The surface this antibody Fv covers is a mostly helical patch of a cyanobacterial rhodanese-like protein. Aromatic and aliphatic side chains lie there among polar ones, including an asparagine, an arginine and a histidine on an adjoining loop.

Target: MNFNSINVQELAQILAEENQAIQLIDVREEMEAQIASIPQFKLLPLSKYEQWANKIKEEFNPELETIVICHHGIRSANMCQWLVAQGFKNVKNVVGGIDAYSIYVDNTINRY

Starting binder: VH: QVQLQQSGADLVRPGASVKLSCTASGFAIPGYSMHWVKQRPEQGLEWIGRIYAAFGNIKYAPKFQDKATLTADTSSNTAYLQLSSLTSEDTAVYYCGREDDYVSWGQGTTLTVSS VL: DIVMTQSQKLMSTSVGDRVSITCKASQIVNNYLAWYQQKPGQSPKPLIYLATNRLTGVPDRFTGSGSGTDFTLTINNVQSDDLADYFCLQFYQLPVTFGAGTKLELK

Co-folded model of the target and the binder:
């Protein structure tokens, strides 16, 4: 039951490809997304798990590549482990999260 | 404003059980890993365990496995630490904490077990 | 378990001095290290997160440095309000573990 990790440079390359088949999930809270966000990611706040968890395979395809982000990669690693347990076959965690992305890729994204 | 309000000081007898509470405001508990630690003056800080309520994931330090029970109640946005079979070694200040980039601690609960 | 060692239990200083408090991990913790200040009767207050980042409201005279296993909290121009216990903690892996603390006091 394992997932893979990518760094923010690899994430930037993936985002530049604009491949609509790659599923992009942000598990941060709504207030965090108001401060900083990457527009291509769909927000699924972990505090609202009970609202979205039983529908995860209706909204996302377990066969498609799925990339998960949070602030620093801690919460998103837990989500990745859960997605693998749900049958998702190609799951990746963004190491360092949106904070690393702001530092190394796009300094116009606010840090917090 | 992220805040953790812990239950008040408690004085209990050896052999009893106690349930300490930690109520969050400014965030929802299921979205974060919630930690409990014990602090005694000569012993420093000891990690008791953590609960990640969104995933039903609970982990205990081995020395607390049979002493502590962690729960969370989403409707009241409250985490709980239950301590059983109390002895004088359980006299301490107990902190709850929300883990994000760092741990934000509550104000602490002083537990005194009459020895 | 990852052991966090603060070799100095007590440091005596004067207002205006520069002090450095060290914390050494028994294994690599990357940058998953935080520094806390604790005064008697109070809960620990976070100062530095992810080894080097000051929290909002922490004076810039507090500086965190290091990565991997060796970490330092530096306080420039010590003020009387800085007299407290200082400890590190790692949250790279469970169990969370803590330094024993360094007490900063006036000479």
């Amino acid at each position: 039951m394992n997932f893979n990790s990518i760094n923010v440079q690899e994430l930037a390359q993936i985002l530049a490809e604009e491949n609509q088949a790659i599923q992009l999930i942000d598990v941060r809270e709504e207030m965090e997304a108001q401060i900083a966000s990457i527009p291509q990611f769909k927000l699924l706040p972990l505090s609202k798990y009970e609202q979205w968890a039983n529908k995860i395979k209706e909204e996302f395809n377990p066969e498609l590549e799925t990339i998960v982000i949070c602030h620093h990669g801690i919460r998103s690693a837990n989500m990745c482990q859960w997605l693998v347990a749900q049958g998702f076959k190609n799951v990746k965690n963004v190491v360092g999260g949106i904070d690393a992305y702001s530092i190394y890729v796009d300094n116009t994204i606010n840090r917090y | 404003q992220v805040q953790l309000q812990q239950s008040g000081a408690d004085l209990v007898r050896p052999g009893a059980s106690v349930k300490l509470s930690c109520t969050a405001s400014g965030f929802a508990i299921p979205g974060y890993s919630m930690h409990w630690v014990k602090q005694r003056p000569e012993q420093g800080l000891e990690w008791i365990g953590r609960i990640y309520a969104a995933f039903g994931n609970i982990k205990y330090a081995p020395k607390f496995q049979d002493k502590a029970t962690l729960t969370a109640d989403t409707s009241s946005n409250t985490a709980y630490l239950q301590l059983s079979s109390l002895t004088s070694e359980d006299t301490a200040v107990y902190y709850c904490g929300r883990e994000d980039d760092y741990v934000s601690w509550g104000q602490g609960t002083t537990l005194t077990v009459s020895s | 378990d990852i052991v966090m060692t603060q070799s100095q239990k007590l440091m005596s200083t004067s207002v205006g001095d520069r002090v450095s408090i060290t914390c050494k991990a028994s294994q690599i913790v990357n940058n998953y290290l935080a520094w806390y200040q604790q005064k008697p009767g109070q809960s620990p207050k976070p100062l530095i997160y992810l080894a080097t980042n000051r929290l909002t409201g922490v004076p810039d005279r507090f500086t965190g440095s290091g990565s991997g296993t060796d970490f330092t909290l530096t306080i420039n121009n010590v003020q009387s309000d800085d007299l407290a216990d200082y400890f590190c903690l790692q949250f790279y892996q469970l169990p969370v573990t803590f330094g024993a603390g360094t007490k900063l006091e006036l000479k």

All structures and changes in binding described here are computed from modelled interfaces, not measured. Binder residues are marked VH or VL and numbered sequentially along each chain; unmarked residues belong to the target. Each step modifies the template, the best design so far.

## Step 1: Three VH loops

VH Pro30 grazes Leu46, VH Tyr52 rests on Asn78, and VH Asp101 hydrogen-bonds to His72. What follows from VH Pro30→Glu, Tyr52→Arg and Asp101→Leu?

Prediction: The combination is very harmful, leaving no reliable binding geometry. Leucine's side chain cannot hydrogen-bond to His72, which may contribute.

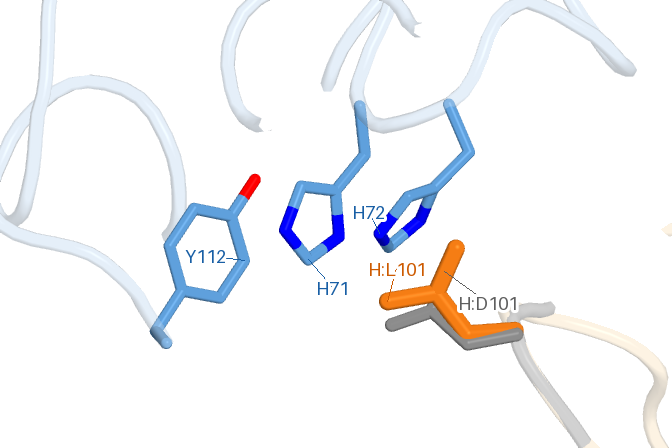
VH Asp101→Leu overlaid on the template pose near His71, His72 and Tyr112, with the old side chain gray, the new orange and the target blue. Each close-up shows one of several predicted models, with close polar atoms joined by dashes; a bond that most other predictions lack is treated as absent in the text.

## Step 2: Aliphatic residues in CDR-H2

VH Tyr52 lies against Asn78, and VH Ala54 against Tyr49. How do VH Tyr52→Leu and Ala54→Met fare?

Prediction: The pair is beneficial and becomes the template. Leucine keeps the Asn78 contact, while methionine reaches Leu46, Tyr49, Met79 and Trp82. The binder shifts, gaining a backbone hydrogen bond from VH Gly31 to Asn78 and losing VH Asp100's salt bridge to Arg75. Fuller coverage of the hydrophobic patch plausibly outweighs that loss.

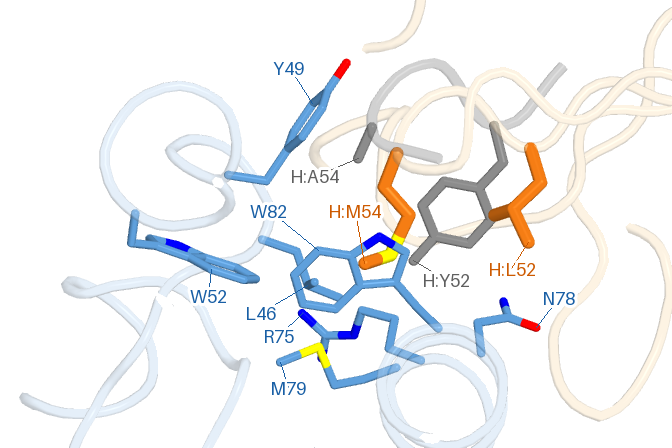
VH Ala54→Met and Tyr52→Leu among Leu46, Tyr49, Asn78, Met79 and Trp82.

## Step 3: Neighbors in CDR-H1

VH Gly31 hydrogen-bonds to Asn78, and VH Tyr32 to Arg75. What do VH Gly31→Val and Tyr32→His do?

Prediction: They are deleterious. In a shifted pose, valine meets Leu46 and Ser47 and histidine stays against Arg75, but both hydrogen bonds disappear. The added packing apparently fails to repay them.

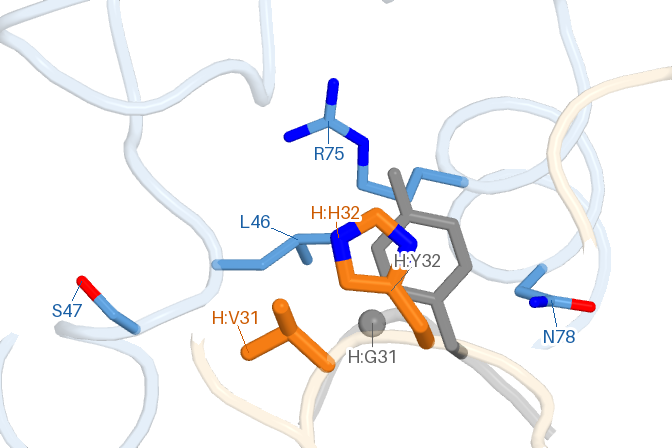
VH Gly31→Val and Tyr32→His beside Leu46, Ser47, Arg75 and Asn78.

## Step 4: Redistributing bulk

VH Gly31 and VH Leu52 both contact Asn78, while VH Asp100 skims His72 and Ile74. What about VH Gly31→Phe, Leu52→Gly and Asp100→Ser?

Prediction: This set is strongly deleterious, and no dependable pose emerges. A ring may crowd the space beside the former glycine, while removing leucine would strip packing from Asn78.

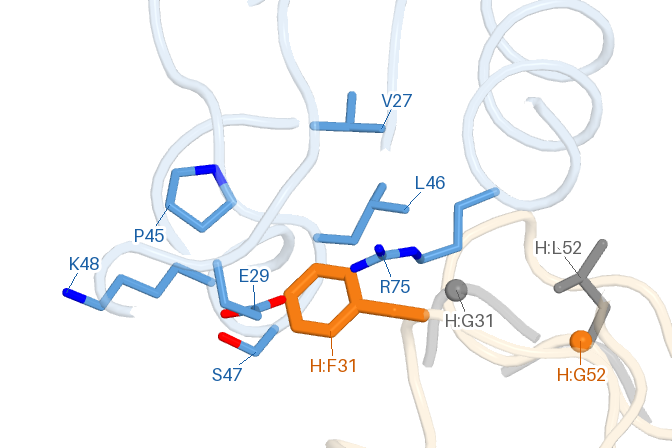
VH Gly31→Phe and Leu52→Gly overlaid on the template pose near Leu46, Ser47 and Arg75.

## Step 5: Small side chains

VH Ala28 brushes Glu29 and Ser47, VH Met54 covers the patch around Tyr49, and VL Asn53 has no steady partner. What comes of VH Ala28→Thr and Met54→Gly with VL Asn53→Ser?

Prediction: The result is harmful. The pose moves, and glycine only grazes Leu46 and Tyr49. VL Ser53 gains a hydrogen bond to Arg111, probably too little to replace methionine's nonpolar contact.

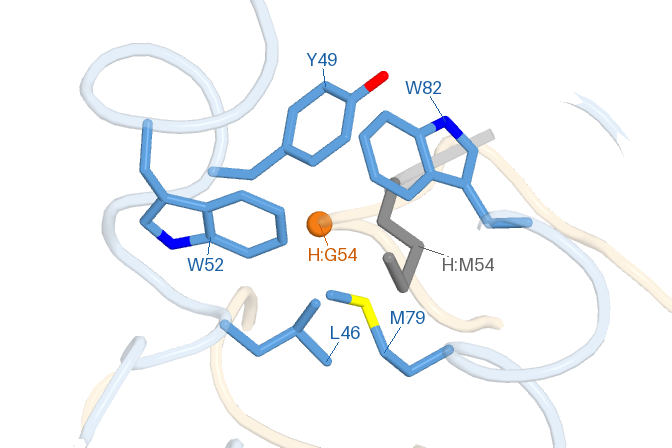
VH Met54→Gly facing Leu46, Tyr49, Trp52, Met79 and Trp82.

## Step 6: A hydroxyl and a methyl

VH Phe55 lies across Asn78, Gln81 and Trp82, and VH Asp100 lightly touches His72 and Ile74. How does the template take VH Phe55→Tyr and Asp100→Ala?

Prediction: Together they are very harmful, and the binder cannot be placed with confidence. The contacts do not reveal whether the added hydroxyl or the missing charge is responsible.

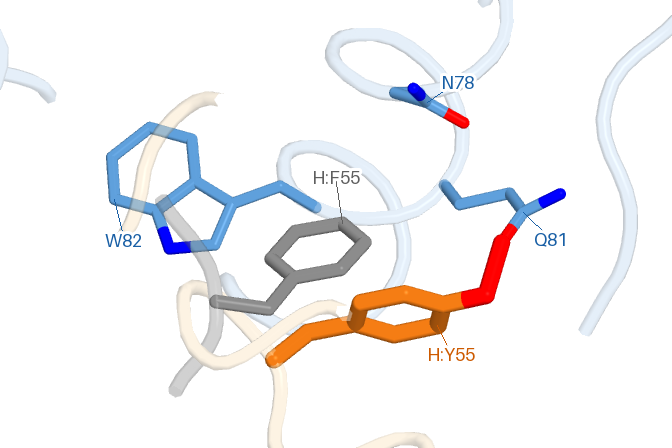
VH Phe55→Tyr beside Asn78, Gln81 and Trp82.

## Step 7: A ring and a longer acid

VH Leu52 touches Asn78, VH Asp100 skirts His72 and Ile74, and VL Asn53 lacks a stable contact. Where do VH Leu52→Phe and Asp100→Glu with VL Asn53→Ser lead?

Prediction: The effect is highly deleterious, with no settled pose. Charge is conserved, so size or shape is the likelier cause.

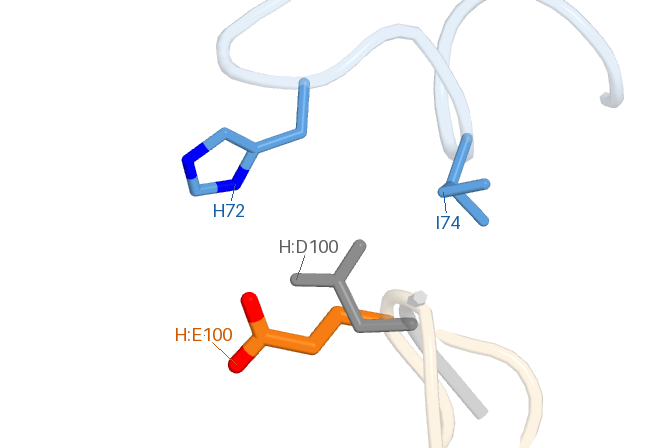
VH Asp100→Glu overlaid on the template pose near His72 and Ile74.

## Step 8: Charged side chains

VH Gly31 bonds to Asn78, VH Ser33 just reaches it, and VH Asp101 brushes Ile74. What happens with VH Gly31→Lys, Ser33→Asp and Asp101→Glu?

Prediction: These replacements are severely harmful and yield no trustworthy complex. New charges near Asn78 may have to shed water without finding partners.

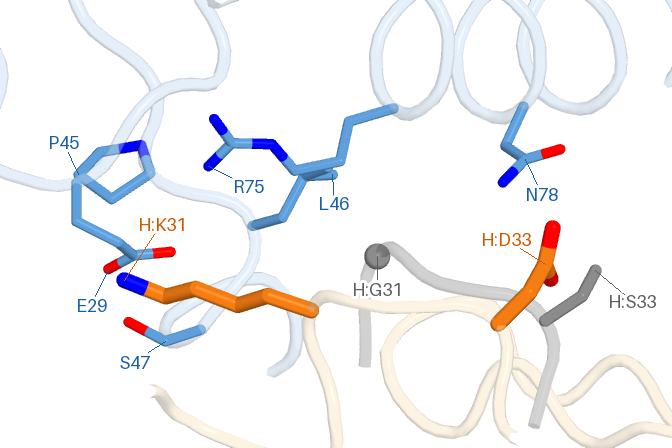
VH Gly31→Lys and Ser33→Asp overlaid on the template pose near Leu46, Arg75 and Asn78.

## Step 9: From ring to carboxylate

VH Ala28 grazes Glu29 and Ser47, VH Phe55 covers Asn78, Gln81 and Trp82, and VL Val96 makes no lasting contact. What do VH Ala28→Thr and Phe55→Glu with VL Val96→Leu bring?

Prediction: The set is strongly beneficial, and all three enter the template. Glutamate lies along Gln81, Trp82 and Ala85, while threonine stays peripheral and the new leucine finds no steady partner. VH Leu52 adds Gln81, and VH Met54 leaves Leu46 but gains a backbone hydrogen bond to Trp82. VH Asp100 again pairs with Arg75.

Glutamate may suit this spot because its methylenes can pack while its charge stays hydrated, though its effect is not isolated.

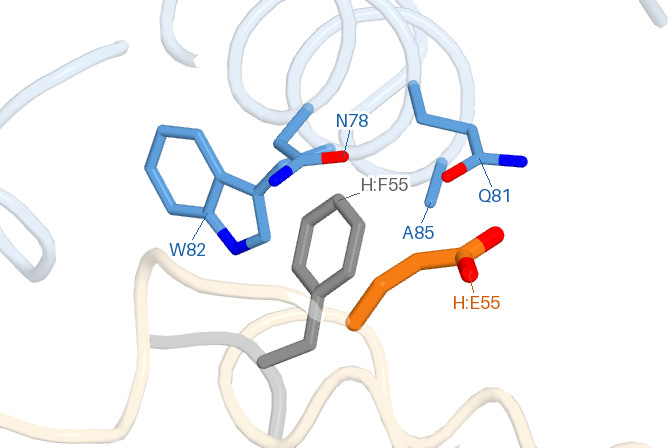
VH Phe55→Glu beside Asn78, Gln81, Trp82 and Ala85.

## Step 10: Around Ile74 and Arg75

VH Asp100 forms a salt bridge with Arg75, and VL Tyr32 leans on Ile74. What is the effect of VH Asp100→Gln with VL Tyr32→Lys?

Prediction: It is very harmful, leaving the pose uncertain. Removing an acid and adding a base near arginine probably makes the electrostatics unfavorable, and Ile74 loses an aromatic partner.

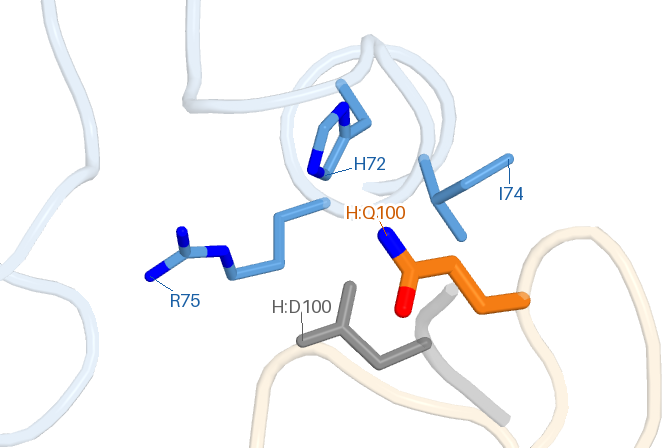
VH Asp100→Gln near His72, Ile74 and Arg75.

## Step 11: Serines and a leucine

VH Thr28 skims Leu46 and Ser47, VH Pro30 rests on Tyr49, and VH Asp100 pairs with Arg75. How do VH Thr28→Ser, Pro30→Leu and Asp100→Ser compare?

Prediction: They are strongly deleterious, with no convincing placement. Serine cannot form the salt bridge, and losing proline may loosen CDR-H1.

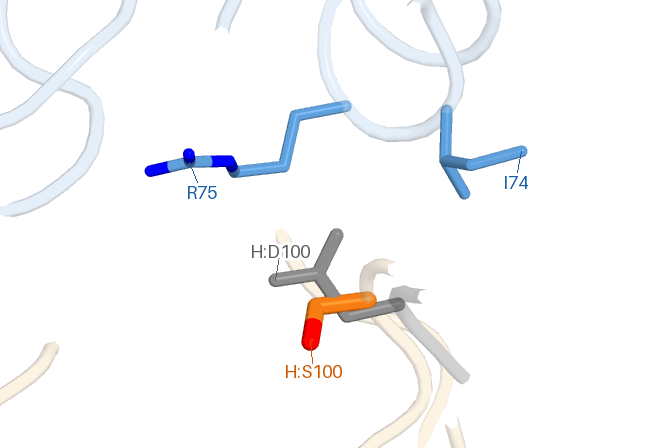
VH Asp100→Ser beside Ile74 and Arg75.

## Step 12: Sizes along the helix

VH Ser33 grazes Asn78, VH Leu52 contacts Asn78 and Gln81, and VH Met54 spans Tyr49 and Trp82. What results from VH Ser33→Gly, Leu52→Phe and Met54→Ala?

Prediction: The trio is very harmful. Phenylalanine adds Trp82 and alanine still touches both aromatics, but the backbone hydrogen bonds to Asn78 and Trp82 vanish. The altered bulk may displace the loop backbones.

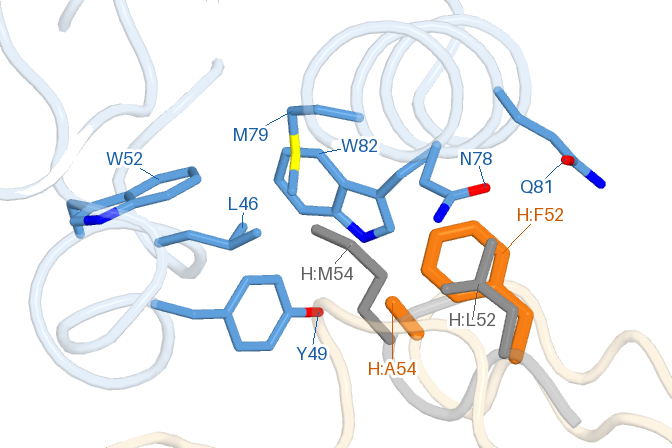
VH Met54→Ala and Leu52→Phe among Tyr49, Asn78, Gln81 and Trp82.

## Step 13: The charge of CDR-H3

VH Thr28 brushes Leu46 and Ser47, VH Glu99 skims Ile74, and VH Asp101 hydrogen-bonds to His72. What about VH Thr28→His, Glu99→Arg and Asp101→Gly?

Prediction: The outcome is highly deleterious, and the geometry is unresolved. A less acidic loop likely suits Arg75 poorly, and glycine offers His72 no side chain.

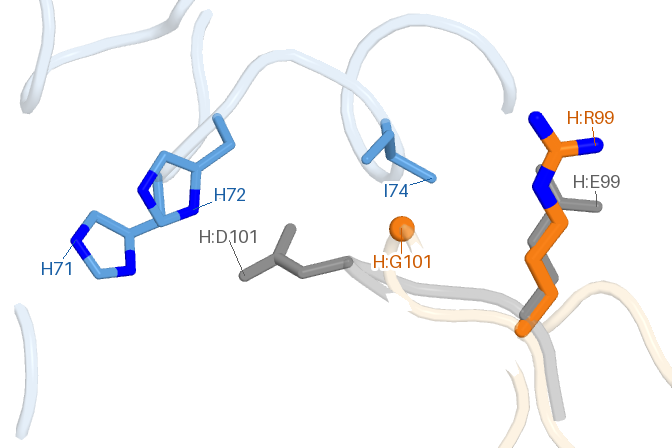
VH Asp101→Gly and Glu99→Arg overlaid on the template pose near His71, His72 and Ile74.

## Step 14: Uncharged polar groups

VH Pro30 sits against Tyr49, and VH Asp101 bonds to His72. What changes with VH Pro30→Thr and Asp101→Asn?

Prediction: The pair is harmful. Threonine contacts Leu46 and Tyr49, while asparagine touches His72 without a hydrogen bond. VH Met54 also loses its bond to Trp82, and these losses seem to outweigh a regained bond from VH Tyr32 to Arg75.

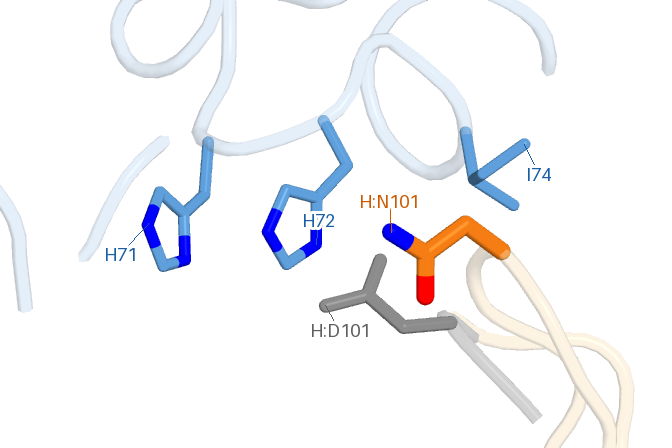
VH Asp101→Asn beside His71, His72 and Ile74.

## Step 15: Relocating aromatics

VH Leu52 meets Asn78 and Gln81, VH Asp100 pairs with Arg75, and framework residue VL Tyr49 grazes His72. How do VH Leu52→Phe and Asp100→Tyr with VL Tyr49→Asn fare?

Prediction: They are severely deleterious, giving no credible pose. Crowding by the new rings and loss of the salt bridge are both plausible causes.

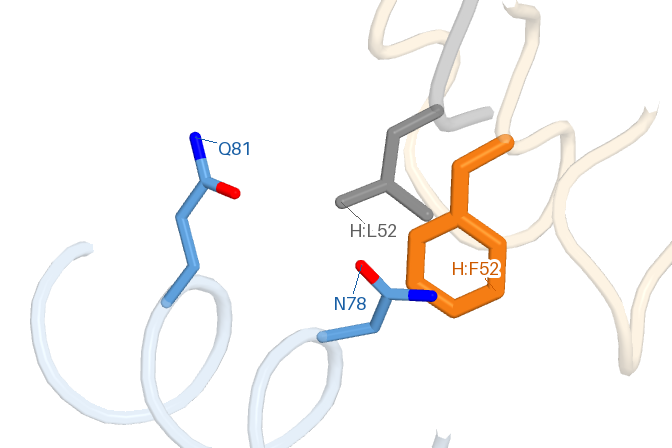
VH Leu52→Phe facing Asn78 and Gln81.

## Step 16: Polar residues in CDR-H1

VH Thr28 lightly touches Leu46 and Ser47, and the VH Gly31 backbone bonds to Asn78. What follows from VH Thr28→Lys and Gly31→Ser?

Prediction: This is very harmful. Lysine reaches Ser47 and serine meets Leu46, but the Asn78 bond is lost, as it is with valine. Even a small side chain may disturb the backbone's approach.

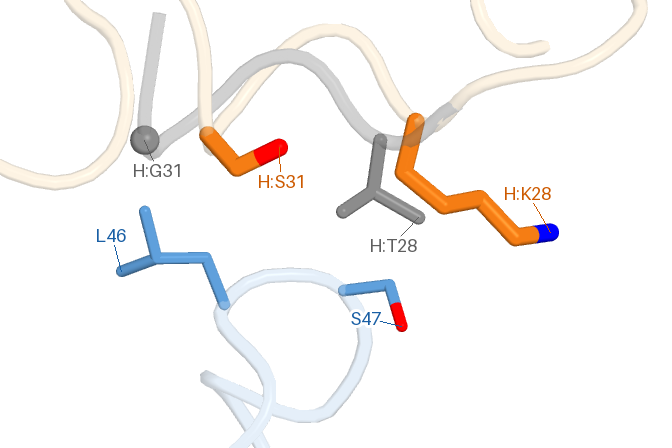
VH Gly31→Ser and Thr28→Lys beside Leu46 and Ser47.

## What the target favors

The best design comes from step 9 and is predicted to bind far better than the start. It carries VH Ala28→Thr, Tyr52→Leu, Ala54→Met and Phe55→Glu, plus VL Val96→Leu.

Final binder: VH: QVQLQQSGADLVRPGASVKLSCTASGFTIPGYSMHWVKQRPEQGLEWIGRILAMEGNIKYAPKFQDKATLTADTSSNTAYLQLSSLTSEDTAVYYCGREDDYVSWGQGTTLTVSS VL: DIVMTQSQKLMSTSVGDRVSITCKASQIVNNYLAWYQQKPGQSPKPLIYLATNRLTGVPDRFTGSGSGTDFTLTINNVQSDDLADYFCLQFYQLPLTFGAGTKLELK

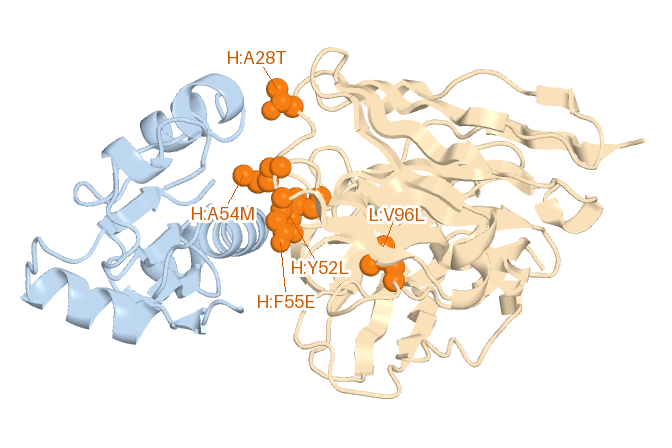
The final complex, with the target pale blue, the binder pale orange and the replaced side chains as orange spheres.

In CDR-H2, the predictions favor aliphatic VH Leu52 on Asn78 and Gln81, long nonpolar VH Met54 on Tyr49 and Trp82, and VH Glu55 along Gln81, Trp82 and Ala85. In CDR-H1, they favor VH Pro30 on Tyr49, VH Gly31 bonding through its backbone to Asn78, and aromatic VH Tyr32 on Arg75. CDR-H3 supplies short acids, VH Asp100 for Arg75 and VH Asp101 for His72, while VL Tyr32 and VL Leu50 cover Ile74 and His72 respectively.

The predictions disfavor a side chain at VH 31, phenylalanine at VH 52, a tiny residue at VH 54, and replacing either aspartate. Because every replacement comes with others, these preferences are inferred from combinations.